Student: Which surface of the target does this nanobody cover?

Tutor: The target is the bacterial very short patch repair endonuclease. The nanobody covers a mostly helical patch, where hydrophobic and charged side chains mingle, and a neighboring loop rich in histidine.

Student: Here is the target sequence: MTDVVSSEKRSQMMSGIRSKNTGPEMIVRRELHARGFRYRLHAKELPGKPDLVFPRYRCVVMVHGCFWHGHDCHLFKLPGTRVDFWLAKINRNRQRDIEVREALQAQSWRVLEVWECDLRASKKFGYIPLVDRIENWICAEGT

And here is the starting nanobody: QVQLQESGGGLVQPGGSLRLSCAASGTTIRTHDMGWYRQAPGKERELVASITPSLLELYAESVEGRFTISRDNVKNTLYLQMNSLKPEDTAMYYCRDEDTESWGQGTQVTVSS

Predicted complex (target, then binder):
């Protein structure tokens, strides 16, 4: 039996293009909103156009695909061909991620990164524990 | 070949503590989603806790606040600290590497007075 689902996921990882408003991301956003958090999406005036911006708490949440951003995890696997090409693309993205984080922190924004592997692990728990952790992080020191 | 070896189980009184260990070989756990499962007699195996490569800790509601998952990447070992143990925590506890789908053999935890 052919692995159609695995093939589709493989293709997305190889392209390095992340679809916006993913199902897991939407679930997390909806739960945060239900808990009373208000956020802006993809604020253009901020470095890196962060996925979620919480102005009241001076913090942002970035949602990263593990392949495109070169996360040190099992989901990051280079394609078997054109390795130098892909490494160059991934390393540019990693450097940009560093620059964005530093720029945001220089403007006194706290930055939380939520990785694709975190979202996958969270599905097994119904996402509520992940949302709890995000809420706790948002509210930390900002009581 | 991935091998996971659990240890640290035993008999403990209600309210007691135990620390489980899962030593991994044939893989590195640093980059993997790692989990603890348990199976009580007559019940299905259930997920208890997970820790991700980014060190995000996730817990089942039944153990939240009492159990702590952690890992030592140098020793390539996963841990489960179990505090305030209850009789309903009695089960065989299994370590799992979620990315390789490998299981350990399990270690028995019995909470009884």
């Amino acid at each position: 039996m052919t692995d159609v689902v695995s093939s589709e996921k493989r293709s997305q990882m190889m392209s390095g293009i992340r679809s916006k408003n993913t199902g897991p991301e939407m679930i997390v956003r909806r739960e945060l909103h239900a808990r009373g958090f208000r956020y802006r999406l993809h604020a253009k005036e901020l470095p890196g156009k962060p996925d979620l911006v919480f102005p009241r708490y001076r913090c942002v949440v970035m949602v990263h695909g593990c392949f495109w951003h070169g996360h040190d995890c099992h989901l990051f696997k280079l394609p078997g061909t054109r390795v130098d090409f892909w490494l160059a693309k991934i390393n540019r993205n990693r450097q940009r991620d560093i620059e964005v984080r530093e720029a945001l922190q220089a403007q006194s924004w706290r930055v939380l990164e939520v990785w694709e592997c975190d979202l996958r692990a969270s599905k097994k728990f119904g996402y509520i524990p992940l949302v709890d952790r995000i809420e706790n992080w948002i509210c930390a020191e900002g009581t | 070949q991935v091998q996971l070896q659990e240890s640290g189980g035993g008999l403990v009184q209600p309210g007691g503590s135990l620390r489980l260990s899962c030593a991994a070989s044939g893989t590195t756990i640093r980059t993997h989603d790692m989990g603890w499962y348990r199976q009580a007699p007559g019940k299905e195996r259930e997920l208890v806790a997970s820790i991700t490569p980014s060190l995000l800790e996730l817990y089942a509601e039944s153990v939240e606040g009492r159990f702590t998952i952690s890992r030592d990447n140098v020793k390539n070992t996963l841990y489960l600290q179990m505090n305030s143990l209850k009789p309903e925590d009695t089960a065989m506890y299994y370590c799992r590497d979620e990315d390789t789908e490998s299981w350990g053999q399990g270690t028995q935890v019995t909470v009884s007075s």

How should I read the positions and outcomes?

Tutor: Numbering runs sequentially along each chain, without an antibody scheme. Each trial mutates the best design so far, the baseline, and is compared with it. All structures and outcomes here are computed, so each verdict reflects a prediction and not a measurement.

Student: The first trial is L58I, in CDR2. What happens?

Tutor: It is predicted to be strongly deleterious. The binder's Leu58 rests against the target's Ala121, Ser122, Phe125, Pro129 and Leu130, a largely hydrophobic surface. With isoleucine, the nanobody cannot be placed reliably. The two side chains are the same size, so shape is the likely problem: isoleucine branches right beside the backbone.

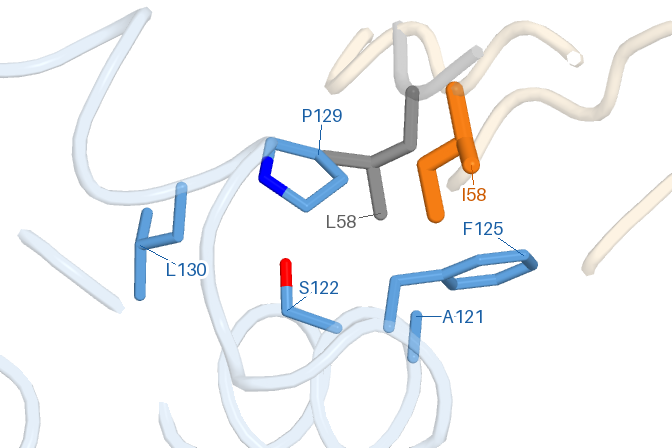
L58I beside target Ala121, Ser122, Phe125, Pro129 and Leu130, with the old side chain gray, the new one orange and the target's residues blue. These views use one predicted model apiece and draw its polar contacts as dashes; a bond that most other predictions lack is treated as absent in the text.

Student: What about L55R and L58M in CDR2, together with D99N in CDR3?

Tutor: The modelled interface improves, and this becomes the baseline. Leu55 has no consistent partner, whereas Arg55 makes a backbone hydrogen bond with the target's Arg133. Met58 keeps leucine's contacts except target Leu130, and Asn99 lies against target His74 as the aspartate does.

Elsewhere, binder Ser54 gains hydrogen bonding to Arg133. The salt bridge from binder Asp33 to target Lys124 is lost, as is the packing of binder Ser50 against target Phe125 and of binder Pro53 against target Cys117. The new bonds to Arg133 may outweigh those losses, but the mutations arrive together, so none can take the credit.

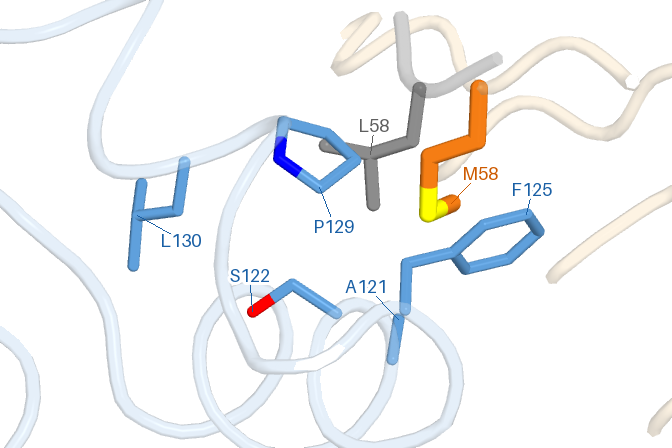
L58M with target Ala121, Ser122, Phe125, Pro129 and Leu130.

Student: How does T28I, in CDR1, fare?

Tutor: It is predicted to be neutral, and the baseline keeps Thr28. Neither threonine nor isoleucine makes a lasting contact with the target here, so the added hydrophobic surface probably has nothing to bury itself against.

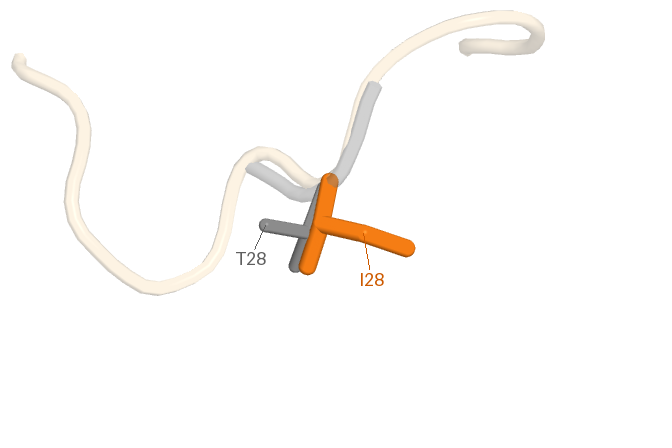
T28I, with no target residue near enough to be drawn.

Student: Back in CDR2, what does R55Y do?

Tutor: The modelled interface is about as good as before, so Arg55 stays. Tyrosine retains the backbone hydrogen bond with target Arg133, although binder Ser54 loses a hydrogen bond to that residue. Since a positive side chain and an aromatic one serve about equally, this position seems to contribute mainly through its backbone.

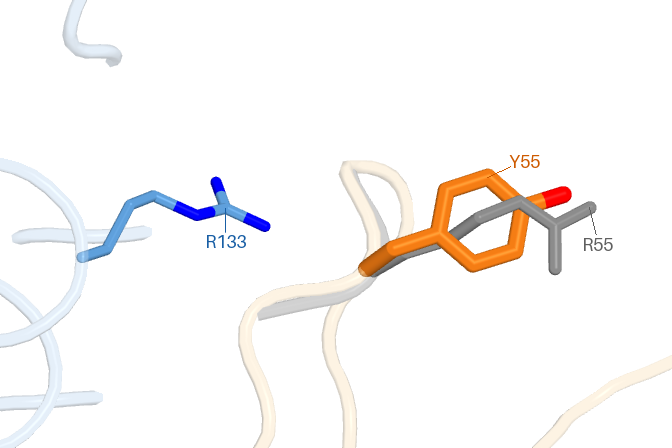
R55Y beside target Arg133.

Student: And S54T, next door?

Tutor: That is predicted to strengthen binding, and it is carried forward. Threonine preserves serine's hydrogen bonds with the target's Asp118 and Arg133, including the backbone bond, and also packs against Asp118. The binder's Leu56 gains contact with target Pro129 too. Threonine keeps the hydroxyl while adding a methyl group, which plausibly fills a little space without sacrificing the polar bonds.

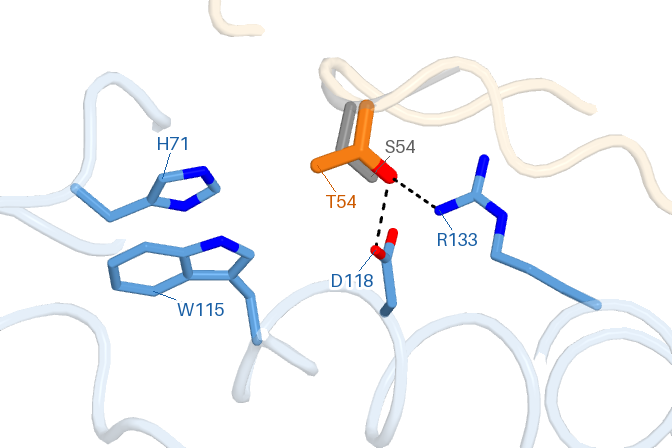
S54T among target His71, Trp115, Asp118 and Arg133.

Student: What comes of L56V, in the same loop?

Tutor: It is computed to be highly unfavorable and is dropped. In the baseline, Leu56 nestles against the target's Asp118, Pro129, Leu130 and Arg133. With valine, no dependable arrangement of the complex emerges. Valine is still hydrophobic, but it is shorter and branches earlier, so it probably cannot fill the space that leucine occupies.

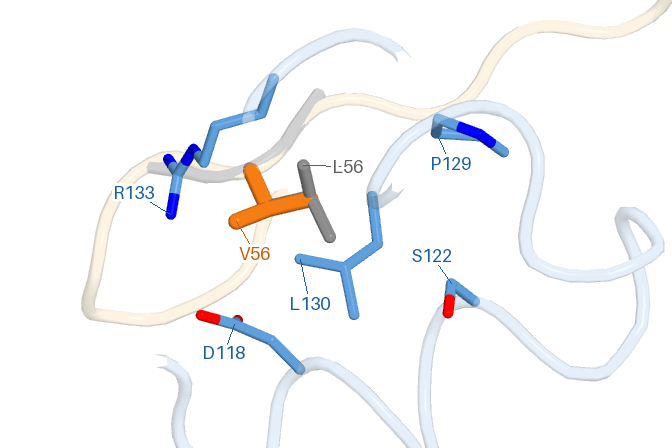
L56V overlaid on the baseline pose, with target Asp118, Ser122, Pro129, Leu130 and Arg133.

Student: How about E57W, one residue along?

Tutor: The modelled interface deteriorates sharply, and the baseline stands. Glu57 only grazes target Pro129, yet the tryptophan variant has no trustworthy position on the target. That faint contact does not explain so large an effect. The bulky ring might disturb the shape of CDR2, but that is conjecture.

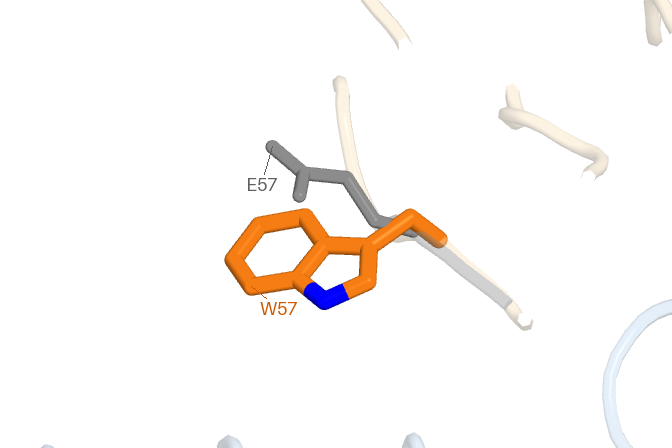
E57W, with no target residue within drawing range.

Student: The next trial combines S50F, P53F and M58W, all in CDR2. What is the result?

Tutor: Together they are predicted to be very harmful, and none is kept. In the baseline, binder Ser50 brushes target Phe125, binder Pro53 sits against target Cys73, and binder Met58 covers the target's Ala121, Ser122, Phe125 and Pro129. After the mutations, the docking is uncertain. Three large rings may overcrowd the interface, and losing proline may loosen the loop, but the blame cannot be assigned to any one mutation.

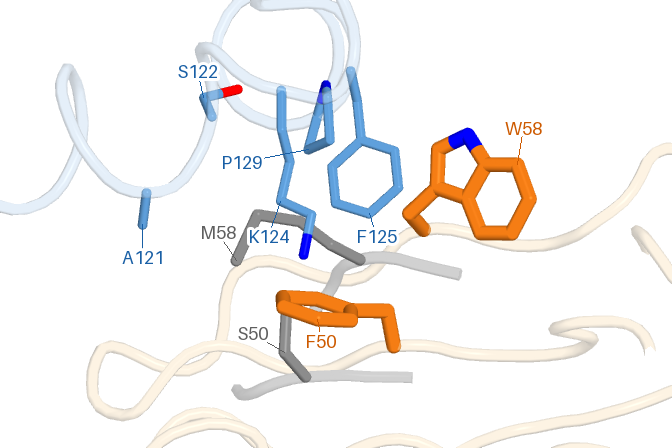
M58W and S50F with target Ala121, Ser122, Lys124, Phe125 and Pro129.

Student: What does L56D give?

Tutor: It is predicted to weaken binding greatly, so leucine remains. Its packing gives way to a complex that cannot be modelled with confidence. Aspartate would bring a short, negative side chain up to the target's hydrophobic Pro129 and Leu130 and its negative Asp118, which is likely a poor match on both counts.

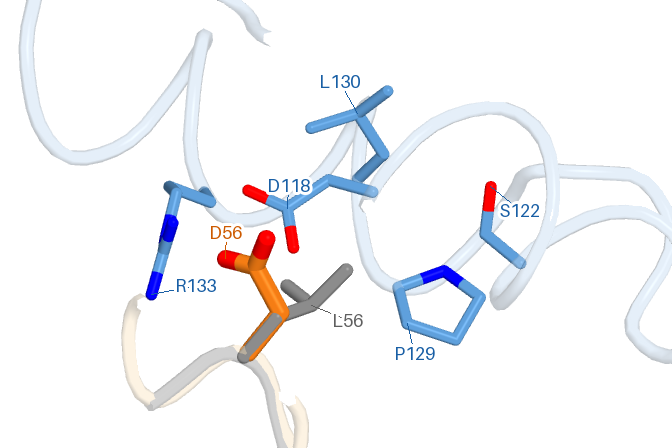
L56D overlaid on the baseline pose, near target Asp118, Pro129, Leu130 and Arg133.

Student: And T52I, earlier in CDR2?

Tutor: This mutation is predicted to be severely deleterious and is discarded. The binder's Thr52 forms a hydrogen bond with target Asp118, while the isoleucine variant finds no clear binding mode. Both residues branch beside the backbone, but isoleucine is larger and lacks the hydroxyl, so it presumably leaves the carboxylate facing a group that cannot bond to it.

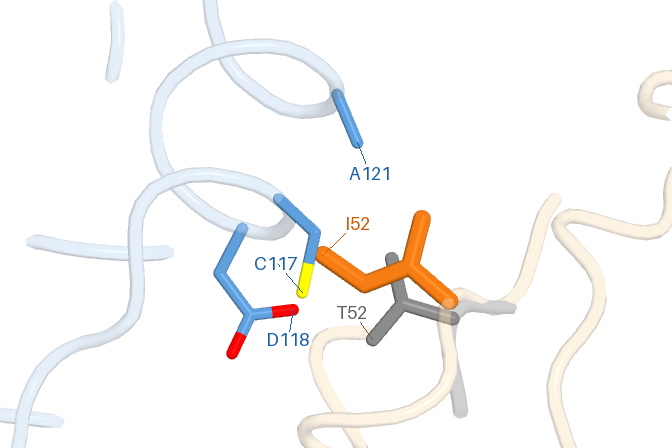
T52I overlaid on the baseline pose, with target Cys117, Asp118 and Ala121.

Student: What happens with E57D?

Tutor: It is predicted to be harmless but brings no gain, so Glu57 stays. Aspartate skims target Pro129 just as glutamate does. Set beside the tryptophan result, this suggests that the position tolerates a modest change that preserves its charge, although these trials cannot separate charge from size.

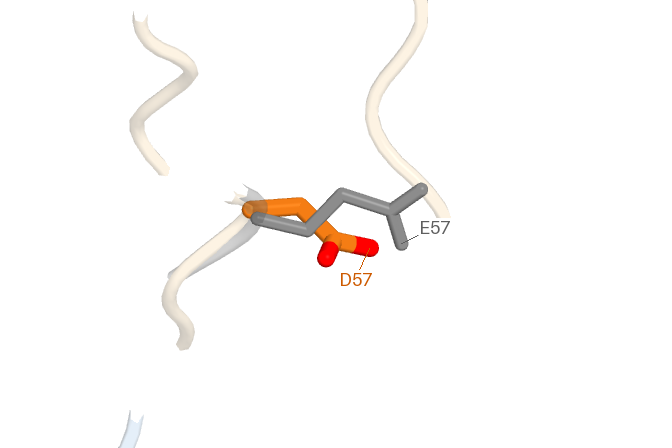
E57D, with no target residue close enough to appear.

Student: How does L56P turn out?

Tutor: The modelled interface deteriorates badly, and the baseline is unchanged. Where leucine reaches from target Asp118 across to Pro129, Leu130 and Arg133, proline leaves the nanobody without a convincing placement. Its compact ring probably cannot span that surface, and it also restricts the backbone and removes an amide hydrogen.

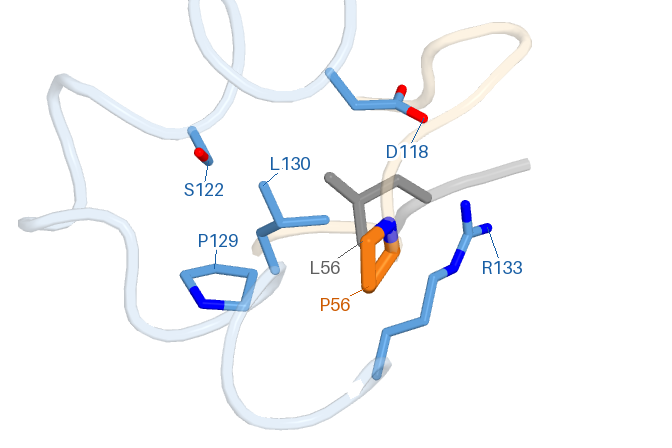
L56P overlaid on the baseline pose, beside target Asp118, Pro129, Leu130 and Arg133.

Student: What about T54Y?

Tutor: It is computed to be very unfavorable, so Thr54 is retained. Threonine bonds with both Asp118 and Arg133 on the target, but with tyrosine the predicted complex becomes unreliable. Tyrosine has a hydroxyl too, only at the far end of a large ring. Given that serine and threonine both fit, the site appears to need a small residue with its hydroxyl near the backbone.

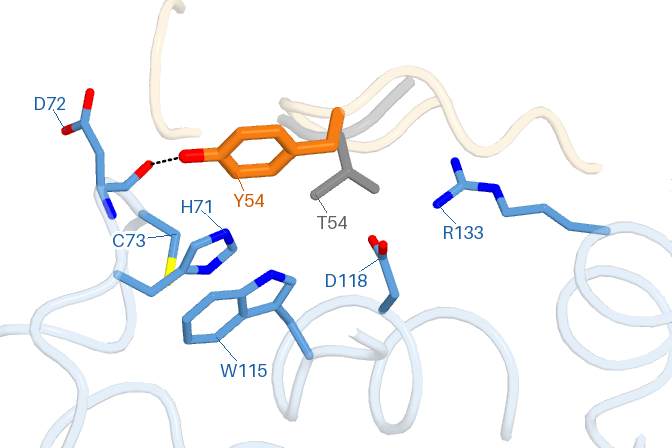
T54Y among target His71, Asp72, Cys73, Trp115, Asp118 and Arg133.

Student: What is the effect of M58F?

Tutor: It is predicted to be beneficial and gives a new baseline. Phenylalanine meets the same target residues as methionine: Ala121, Ser122, Phe125 and Pro129. Around it, binder Ser50 regains its packing against Phe125, and binder Glu98 forms a salt bridge with target Lys124. The binder's Arg96 also comes near that lysine, a potentially repulsive pairing.

A flat, rigid ring may suit the Phe125 and Pro129 surface better than a flexible chain does. Hydrophobicity alone seems insufficient, given how poorly isoleucine fares in the starting design.

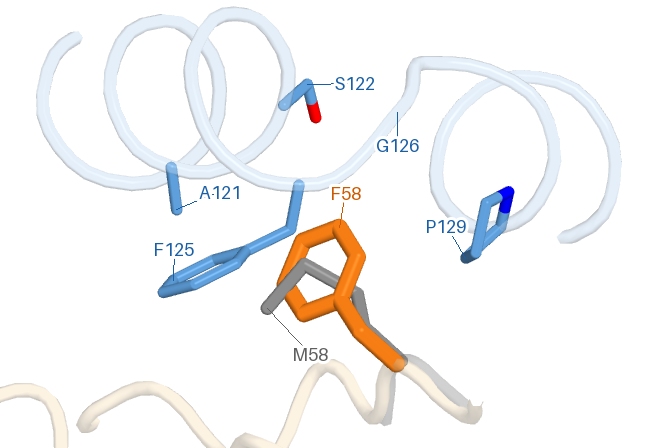
M58F with target Ala121, Ser122, Phe125, Gly126 and Pro129.

Student: And L56K on that baseline?

Tutor: Lysine is predicted to weaken binding drastically and is not adopted. The variant has no well-defined position on the target. You might expect lysine to pair with target Asp118, but leucine's site also includes the positive Arg133 and the hydrophobic Pro129 and Leu130. Taken with valine, aspartate and proline, this points to a need for both leucine's shape and its nonpolar character.

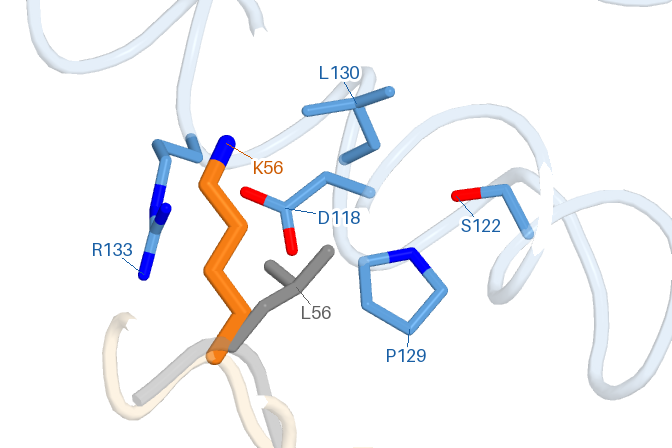
L56K overlaid on the baseline pose, with target Asp118, Pro129, Leu130 and Arg133.

Student: What does T52D do?

Tutor: It is predicted to be highly harmful, and Thr52 stays. Threonine hydrogen-bonds with target Asp118, whereas the aspartate variant yields no credible docking. Aspartate is polar, but it normally cannot donate a side-chain hydrogen bond and would put two negative charges together. Both replacements at this position remove the hydroxyl, which may be their shared fault.

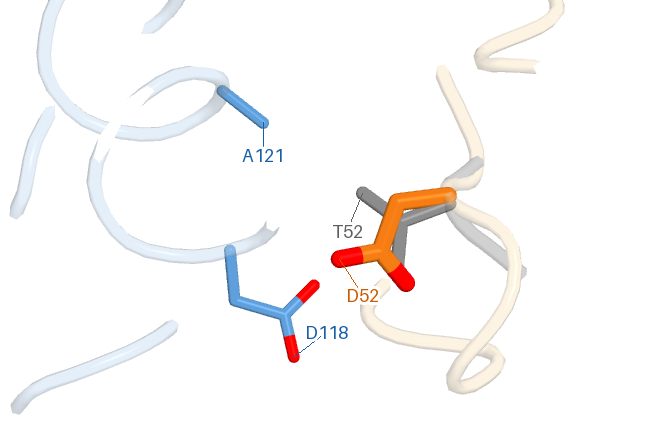
T52D overlaid on the baseline pose, beside target Asp118 and Ala121.

Student: Which design is the best overall?

Tutor: It is the one carrying S54T, L55R, L58F and D99N relative to the start, with position 58 changing by way of methionine. Its interface is predicted with confidence and is computed to be far more favorable than the starting one.

Its sequence is: QVQLQESGGGLVQPGGSLRLSCAASGTTIRTHDMGWYRQAPGKERELVASITPTRLEFYAESVEGRFTISRDNVKNTLYLQMNSLKPEDTAMYYCRDENTESWGQGTQVTVSS

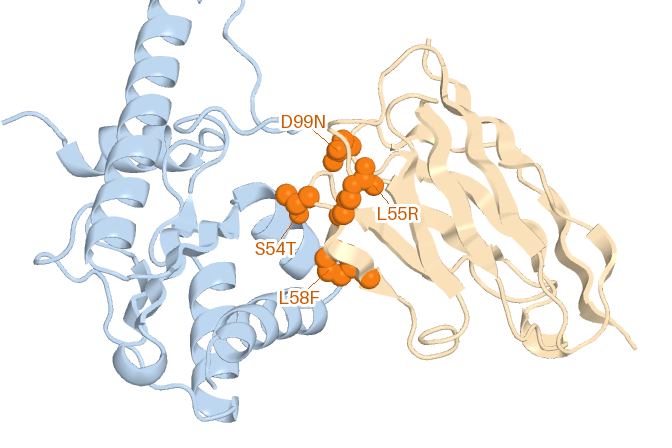
The whole final complex, with the target pale blue, the binder pale orange and the side chains that differ from the start as orange spheres.

Student: So what does this target want from a binder?

Tutor: The predictions favor an interface centered on CDR2, with a polar part and a hydrophobic part. For the polar part they favor small hydroxyl side chains: binder Thr52 bonds with target Asp118, and binder Thr54 with both Asp118 and Arg133. Position 55 adds a backbone bond and accepts arginine or tyrosine. For the hydrophobic part they favor leucine at 56, against target Pro129 and Leu130, and phenylalanine at 58, against target Ala121, Phe125 and Pro129.

Around that core, the binder's Arg30, Thr31 and Asn99 engage the target loop from Asp72 to His74, framework Leu47 meets target Phe125, and binder Glu98 pairs with target Lys124, although no trial isolates these contributions.

The predictions disfavor losing the hydroxyl at 52, a large ring at 54 or 57, a shorter or charged residue or proline at 56, isoleucine at 58, and aromatic rings at 50, 53 and 58 all at once. They favor keeping the hydrogen bonds to the target's Asp118 and Arg133 while fitting the neighboring hydrophobic surface closely.